The target was a heavy-metal-associated domain-containing protein from Flavobacteriaceae.

Target sequence: MKNISLNIPDMQSAHCQMRVKNAIQDIDGISIDKVEPGTVSFTVANEQSQVLAIHAIEQAGYTVNPSDNQDTANDAPACCTTK

Starting antibody Fv, with heavy (HC) and light (LC) chains each numbered sequentially: VH: EVQLVESGGGLIQPGGSLRLSCAASGLTLSNYQMSWVRQAPGKGLEWVSVISSVGITEYADSVKGRFTISRDNSKNTLYLQMNSLRAEDTAVYYCARLAVGDQSWGQGTLVTVSS VL: DIQMTQSPSSLSASVGDRVTITCQASQDIDMAVNWYQQKPGKAPKLLIYDASNLKTGVPSRFSGSGSGTDFTFTISSLQPEDIATYYCQQLYNYPYTFGQGTRLEIK

Structure prediction before any mutation:
């Protein structure tokens, strides 16, 4: 079992957090520990569950940043707004 | 600054093959899902294929079995191998990073499939 | 596959007019819609992401709204440089399908 934390810069609002949660919550071998602005933490039983989680998040249109992004620039607006 | 530069387009006969390349700078391709999008002359945009950051691929039904998306991380280059080409594959092909809030598009490369 | 039905296919309007373009998804896609402007010979340019968020650097006359299946793109006061074709695209699930496009002309 491994604890995984993913950086998802576009997942800032509660709405975006719920979309990411819904994308991965039904994956076998995954247990979501925490979802907060820009970060999802979960426990995986195996590496395949981690691969499927990353794929599902990207399929939902979110960028997963496994480490510091090598891109320059400061042009990353929040994905969702709620007023 | 992110730049995506497509190459490899040209004129080819039906049944032929071409490989398109997309050279990236300003981003590491392997960290992102990357797509090919095409546009036939005078027509709309059609999503063609994607490769995820973890190497999983998907294809539009119209190209499945004939096209293969891949990347070479050492060259920071995305590829589209197109086999068994048909007249209806004639289009400008764009390399794109498609995400909800942040996108990059190349300028496109023209593929013409004609006798 | 999720189909995106875009209306109208073409539109003619005067400078200063309010322009509205719609997209309807074949299933509930939450807010996962992007809107693009494309000028001849150029790649598409992202204007609106996630149904309603304005991309940095895009003029404030462009806006979007909607959720579920019905989405609207609006230009509040049409300018001459807005002559282009506009596309919606869903990013809810693969394949990331586009609407058919709306060709916008002045006059």
């Amino acid at each position: 079992m491994k604890n995984i934390s993913l950086n998802i810069p576009d997942m800032q609002s509660a709405h975006c957090q719920m979309r990411v949660k819904n994308a991965i919550q039904d994956i076998d071998g995954i247990s979501i520990d925490k979802v907060e602005p820009g970060t999802v933490s979960f426990t995986v039983a195996n590496e395949q569950s981690q691969v499927l989680a990353i794929h599902a998040i990207e399929q939902a249109g979110y960028t997963v940043n496994p480490s510091d992004n090598q891109d320059t620039a400061n042009d990353a607006p929040a994905c969702c707004t709620t007023k | 600054e992110v730049q995506l530069v497509e190459s490899g387009g040209g004129l080819i006969q039906p049944g032929g093959s071409l490989r398109l390349s997309c050279a990236a700078s300003g981003l590491t391709l392997s960290n992102y899902q990357m797509s090919w999008v095409r546009q036939a002359p005078g027509k709309g945009l059609e999503w063609v294929s994607v490769i995820s950051s973890v190497g999983i691929t998907e294809y539009a039904d119209s190209v499945k079995g004939r096209f293969t998306i891949s990347r070479d991380n050492s060259k920071n280059t995305l590829y589209l191998q197109m086999n068994s080409l048909r007249a209806e594959d004639t289009a400008v092909y764009y390399c794109a990073r498609l995400a909800v809030g942040d996108q990059s598009w190349g300028q496109g490369t023209l593929v013409t499939v004609s006798s | 596959d999720i189909q995106m039905t875009q209306s109208p296919s073409s539109l003619s309007a005067s400078v200063g007019d309010r322009v509205t373009i719609t997209c309807q998804a074949s299933q509930d896609i939450d807010m996962a819609v992007n809107w693009y402007q494309q000028k001849p010979g150029k790649a598409p340019k992202l204007l609106i992401y996630d149904a309603s968020n304005l991309k940095t650097g895009v003029p404030s006359r462009f806006s979007g709204s909607g959720s579920g299946t019905d989405f609207t793109f609006t230009i509040s006061s049409l300018q001459p440089e807005d002559i282009a074709t506009y596309y919606c695209q869903q990013l809810y699930n693969y394949p990331y399908t586009f609407g058919q496009g709306t060709r916008l002309e002045i006059k």

All structures and mutation effects were predicted by computation, not measured.

With HC S52H, HC V100D and LC Y94L, the binder was predicted to hold the target far less firmly. HC H52 gained hydrogen bonds to target H55 and E58, but LC N93 lost target Q59. HC D100 kept its backbone bond to target G61 while placing a carboxylate against target D10, a plausible source of repulsion.

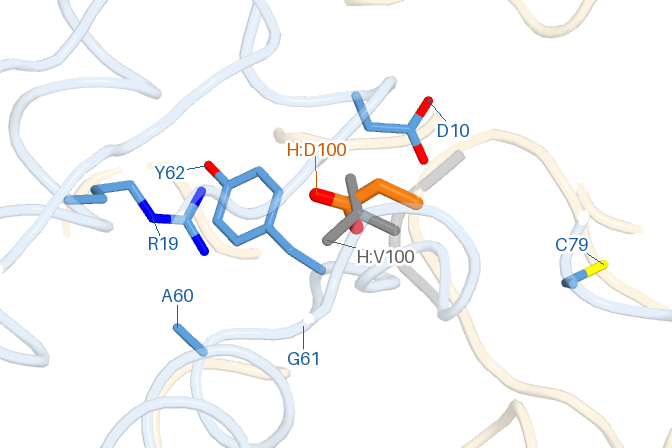
HC V100D near target D10 and G61, with the old side chain gray, the new orange and target residues blue. Only one of the repeated predictions is pictured each time, with dashes for its possible hydrogen bonds; the discussion ignores those that don't recur across predictions.

If HC S52G and HC G101S were applied instead, binding was expected to go up. Both positions only grazed the target before and after, but LC Y94 now rested against target H55, perhaps because the glycine left more room. This variant became the running best.

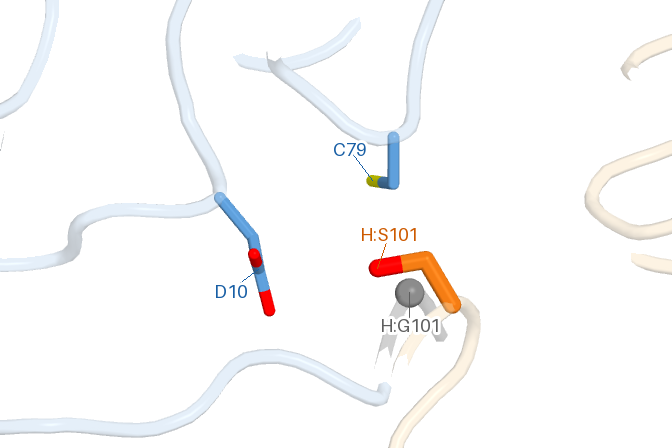
HC G101S beside target D10 and C79.

Our model estimated that HC S101T with LC Y49L left binding about the same. The threonine gained a hydrogen bond to target D10, while the framework leucine gave up tyrosine's contact with target C79. Gain and loss may have cancelled, and neither mutation was kept.

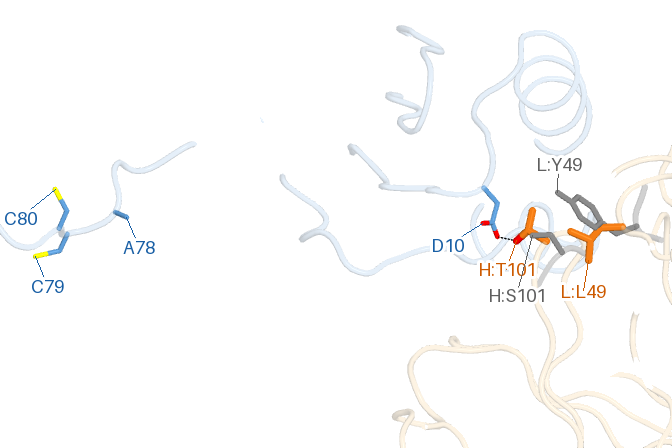
LC Y49L and HC S101T with target D10 and C79.

When HC I56K and HC E58D were applied in CDR-H2, predicted binding weakened. Isoleucine had covered target V51 and H55, whereas lysine reached only H55, and the shorter aspartate lost a faint contact with that histidine. A charged side chain probably suited this partly nonpolar helix face poorly. Both mutations were dropped.

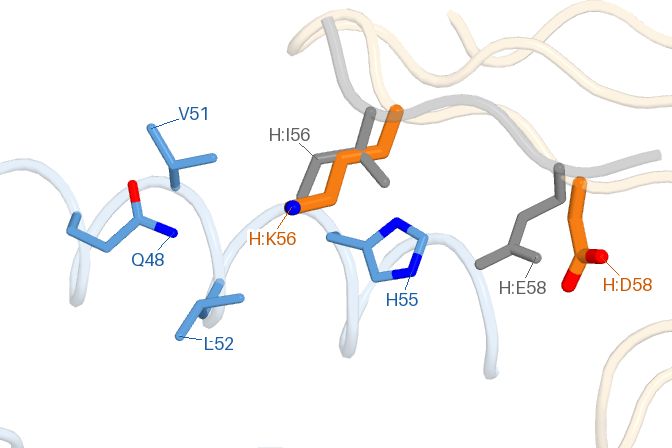
HC I56K and HC E58D with target V51 and H55.

Due to HC V100S and LC N93V, the modelled interaction was undermined. LC V93 still lay against target Q59, but HC S100 lost valine's packing and backbone hydrogen bond with target G61. A larger nonpolar side chain may help hold this CDR-H3 backbone in place. The running best stood.

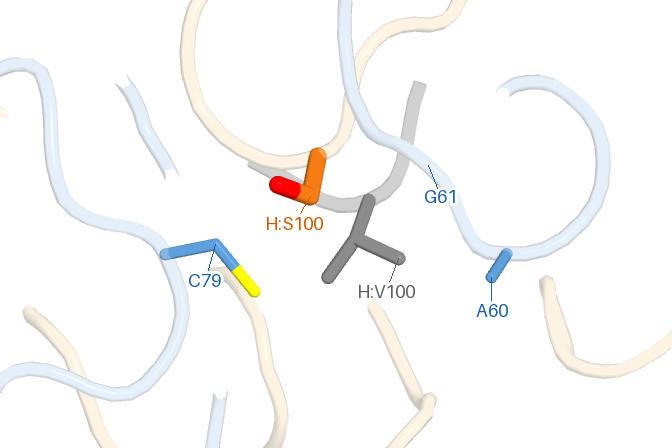
HC V100S near target A60 and G61.

With HC Y32R and LC Y49W, the prediction was that the binder might well bind far less avidly. Arginine lost tyrosine's packing against target T63, tryptophan lost contact with target C79, and the binder shifted. Losing the C79 contact had been tolerated earlier, which cast suspicion on the arginine, although tryptophan's bulk could also have mattered. Neither was retained.

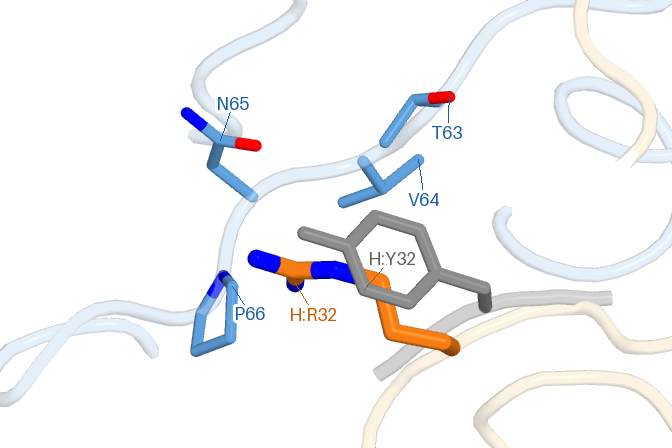
HC Y32R with target T63, N65 and P66.

With HC N31D and HC V100I, the binder was computed to hold the target more firmly. Where asparagine had only skimmed the surface, HC D31 hydrogen-bonded to both backbone and side chain of target S67, a natural role for a carboxylate. Isoleucine preserved valine's branched, nonpolar character and its contacts with target G61. Both entered the running best.

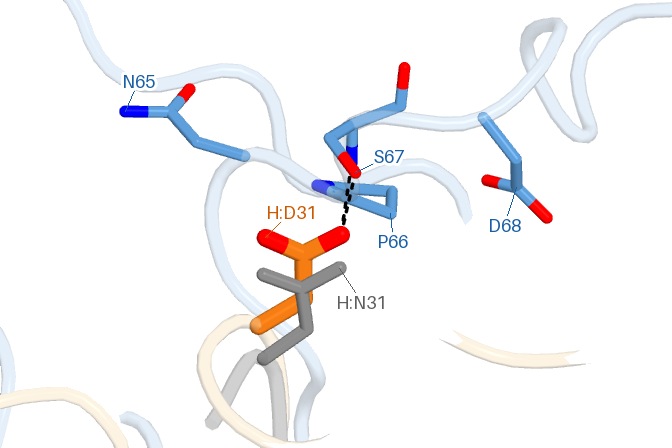
HC N31D beside target P66, S67 and D68.

If HC T28E, LC Y49S and LC K55N were added, binding was expected to stay roughly flat. None of the new side chains engaged the target steadily. LC Y49 had packed against target A78 and bonded to its backbone, so those contacts appeared dispensable. The variant was set aside.

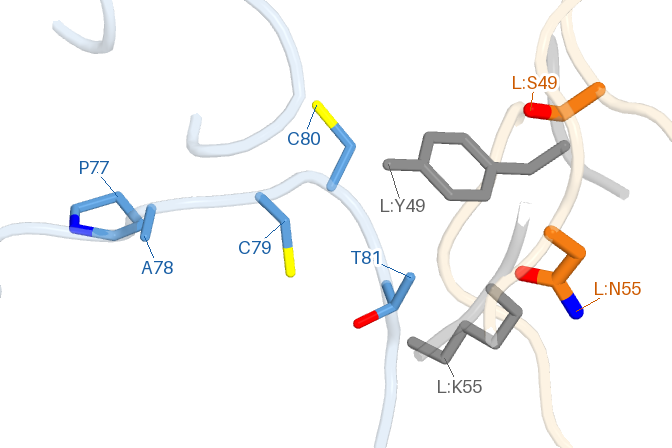
LC Y49S and LC K55N with target A78 and C79.

Our model estimated that HC D31P with LC D30A greatly diminished binding. Proline rested on target P66, but its side chain could not replace the hydrogen bonds to target S67. LC D30 had made only light contact, yet the binder moved and LC D50 lost its salt bridge to target R19. The pair was discarded.

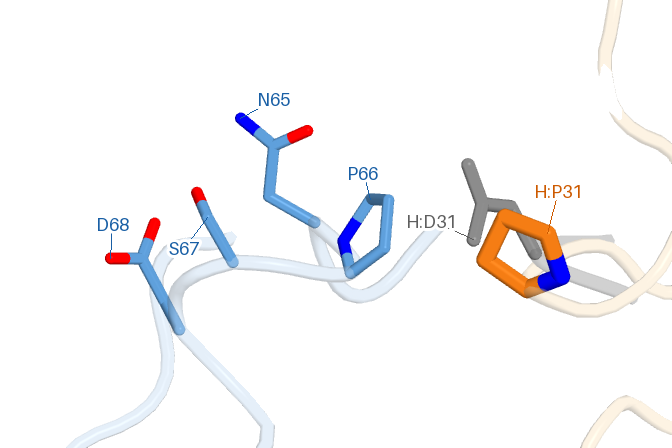
HC D31P beside target P66 and S67.

When HC I100L and LC Y92L were applied, predicted binding persisted almost unchanged. HC L100 kept the backbone bond to target G61 and spread onto target Y62 and A78, while LC position 92 stayed peripheral. Either leucine or isoleucine seemed to suit this site, and the running best remained.

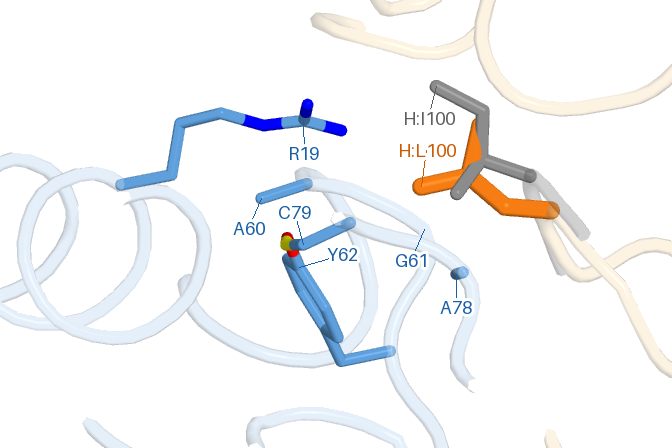
HC I100L among target G61, Y62 and A78.

Due to HC E58D, HC A99G and HC Q103S, the modelled interaction was reinforced. All three shortened a side chain: HC D58 lost a faint contact with target H55, HC G99 lost one with target T63, and HC position 103 stayed off the target. The contacts did not explain the gain. All three were carried forward, including HC E58D, whose earlier setback now looked more attributable to its partner, HC I56K.

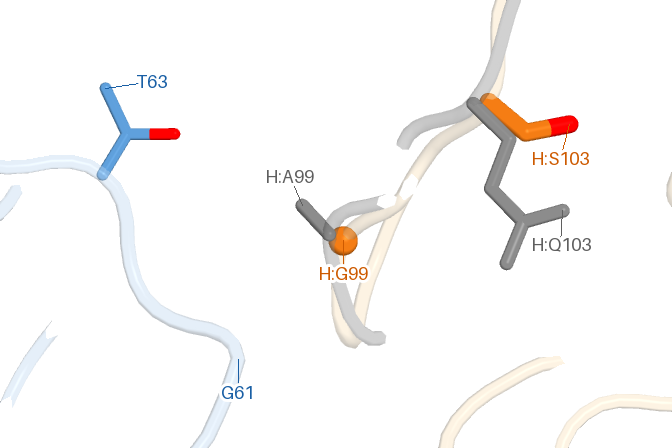
HC A99G and HC Q103S with target G61 and T63.

With HC Y32W and LC D30S, the binder might well bind much as before, according to the prediction. Tryptophan kept an aromatic ring on target T63 but lost target P66 and Q70. Serine dropped the hydrogen bond to target H15, which LC D50 picked up, perhaps compensating. Neither mutation was adopted.

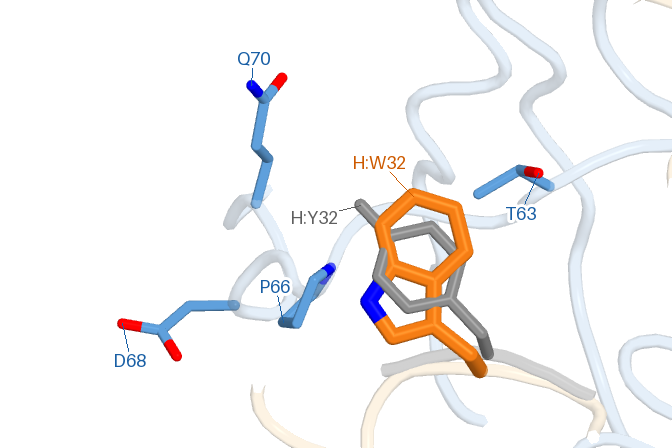
HC Y32W with target T63, P66 and Q70.

With HC L27P and LC D30N, the binder was predicted to hold the target less firmly. LC D50 again took over the bond to target H15. This time, however, HC D31 lost its bond to the backbone of target S67, and HC Y32 left target P66, suggesting that proline had distorted CDR-H1. The running best was unchanged.

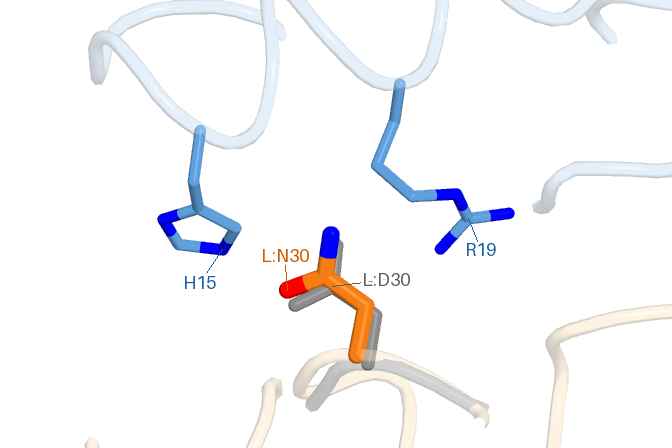
LC D30N beside target H15 and R19.

If HC T28R, HC Y32Q and LC Y92E were applied, binding was expected to go down. Arginine lost threonine's hydrogen bonds to target D68, and glutamine lost the ring's packing on target T63 and P66 and its bond to Q70. LC E92 formed a salt bridge with target R19, apparently too little to offset the losses, and the variant was dropped.

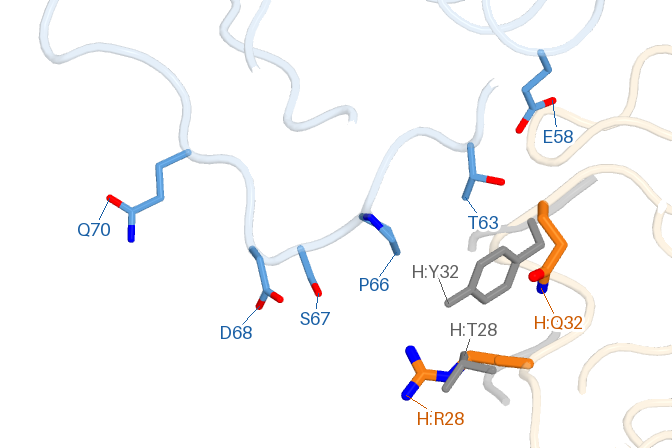
HC Y32Q and HC T28R with target T63, P66, D68 and Q70.

Our model estimated that HC G99S, HC S101G and LC K55Q together made little difference to binding. HC S99 only brushed the target, glycine removed a hydrogen bond to target D10, and glutamine removed a salt bridge to target D75. Such polar contacts may contribute little when water competes for them. None of the three was kept.

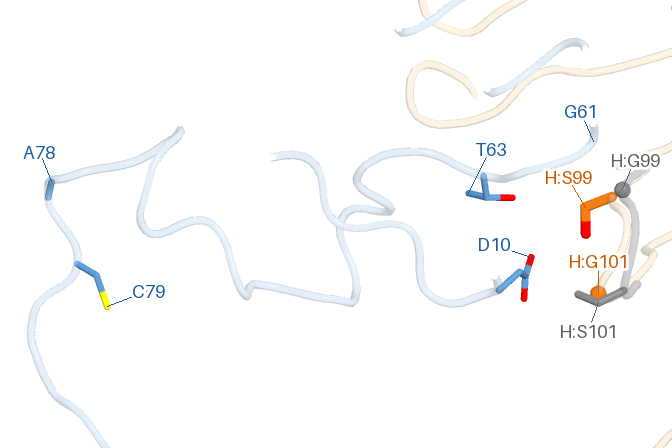
HC S101G and HC G99S near target D10, G61 and T63.

When HC G52R and HC I56W were applied, predicted binding weakened sharply. Glycine had sat lightly by target E58, and isoleucine against target H55. The variant could not be placed reliably on the target, so crowding by two large side chains was only a possible explanation. It was discarded.

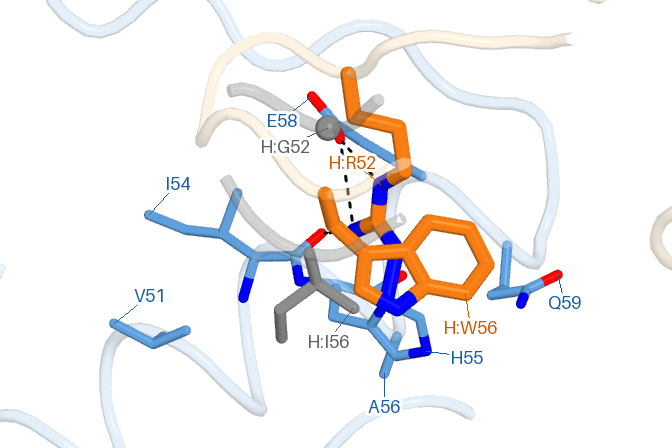
HC G52R and HC I56W with target H55 and E58.

The overall best design carried HC N31D, S52G, E58D, A99G, V100I, G101S and Q103S, with the LC unchanged. It was predicted to bind far better than the starting antibody, through a confidently modelled interface.

Final sequence: VH: EVQLVESGGGLIQPGGSLRLSCAASGLTLSDYQMSWVRQAPGKGLEWVSVIGSVGITDYADSVKGRFTISRDNSKNTLYLQMNSLRAEDTAVYYCARLGISDSSWGQGTLVTVSS VL: DIQMTQSPSSLSASVGDRVTITCQASQDIDMAVNWYQQKPGKAPKLLIYDASNLKTGVPSRFSGSGSGTDFTFTISSLQPEDIATYYCQQLYNYPYTFGQGTRLEIK

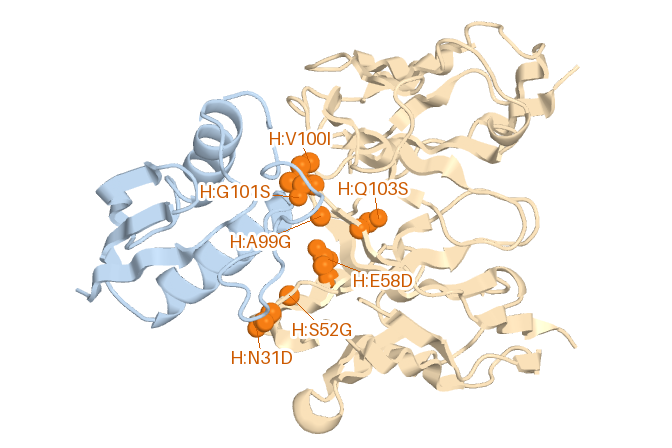
The final complex, with the target pale blue, the binder pale orange and mutated side chains as orange spheres.

Since mutations always came in groups, preferences at single positions remained inferences. Along the target's loops, the predictions favored aspartate at HC 31 to bond with target S67, an aromatic ring at HC 32 on target T63, and a branched nonpolar residue at HC 100, its backbone paired with target G61. Along the helix, they favored glycine at HC 52 and isoleucine at HC 56 against target H55. Several residues that were never varied also carried this face: HC V54 covered target V51 and I54, while HC Q33, HC S53 and LC Y96 hydrogen-bonded to target E58. Near target H15 and R19, LC 30 accepted aspartate or serine.

The predictions disfavored variants with bulk at HC 52, lysine or tryptophan at HC 56, aspartate or serine at HC 100, no ring at HC 32, or proline in CDR-H1. Smaller residues at LC 49 and LC 55 and modest changes at HC 101 were tolerated. New hydrogen bonds or salt bridges elsewhere did not rescue variants that lost the central contacts.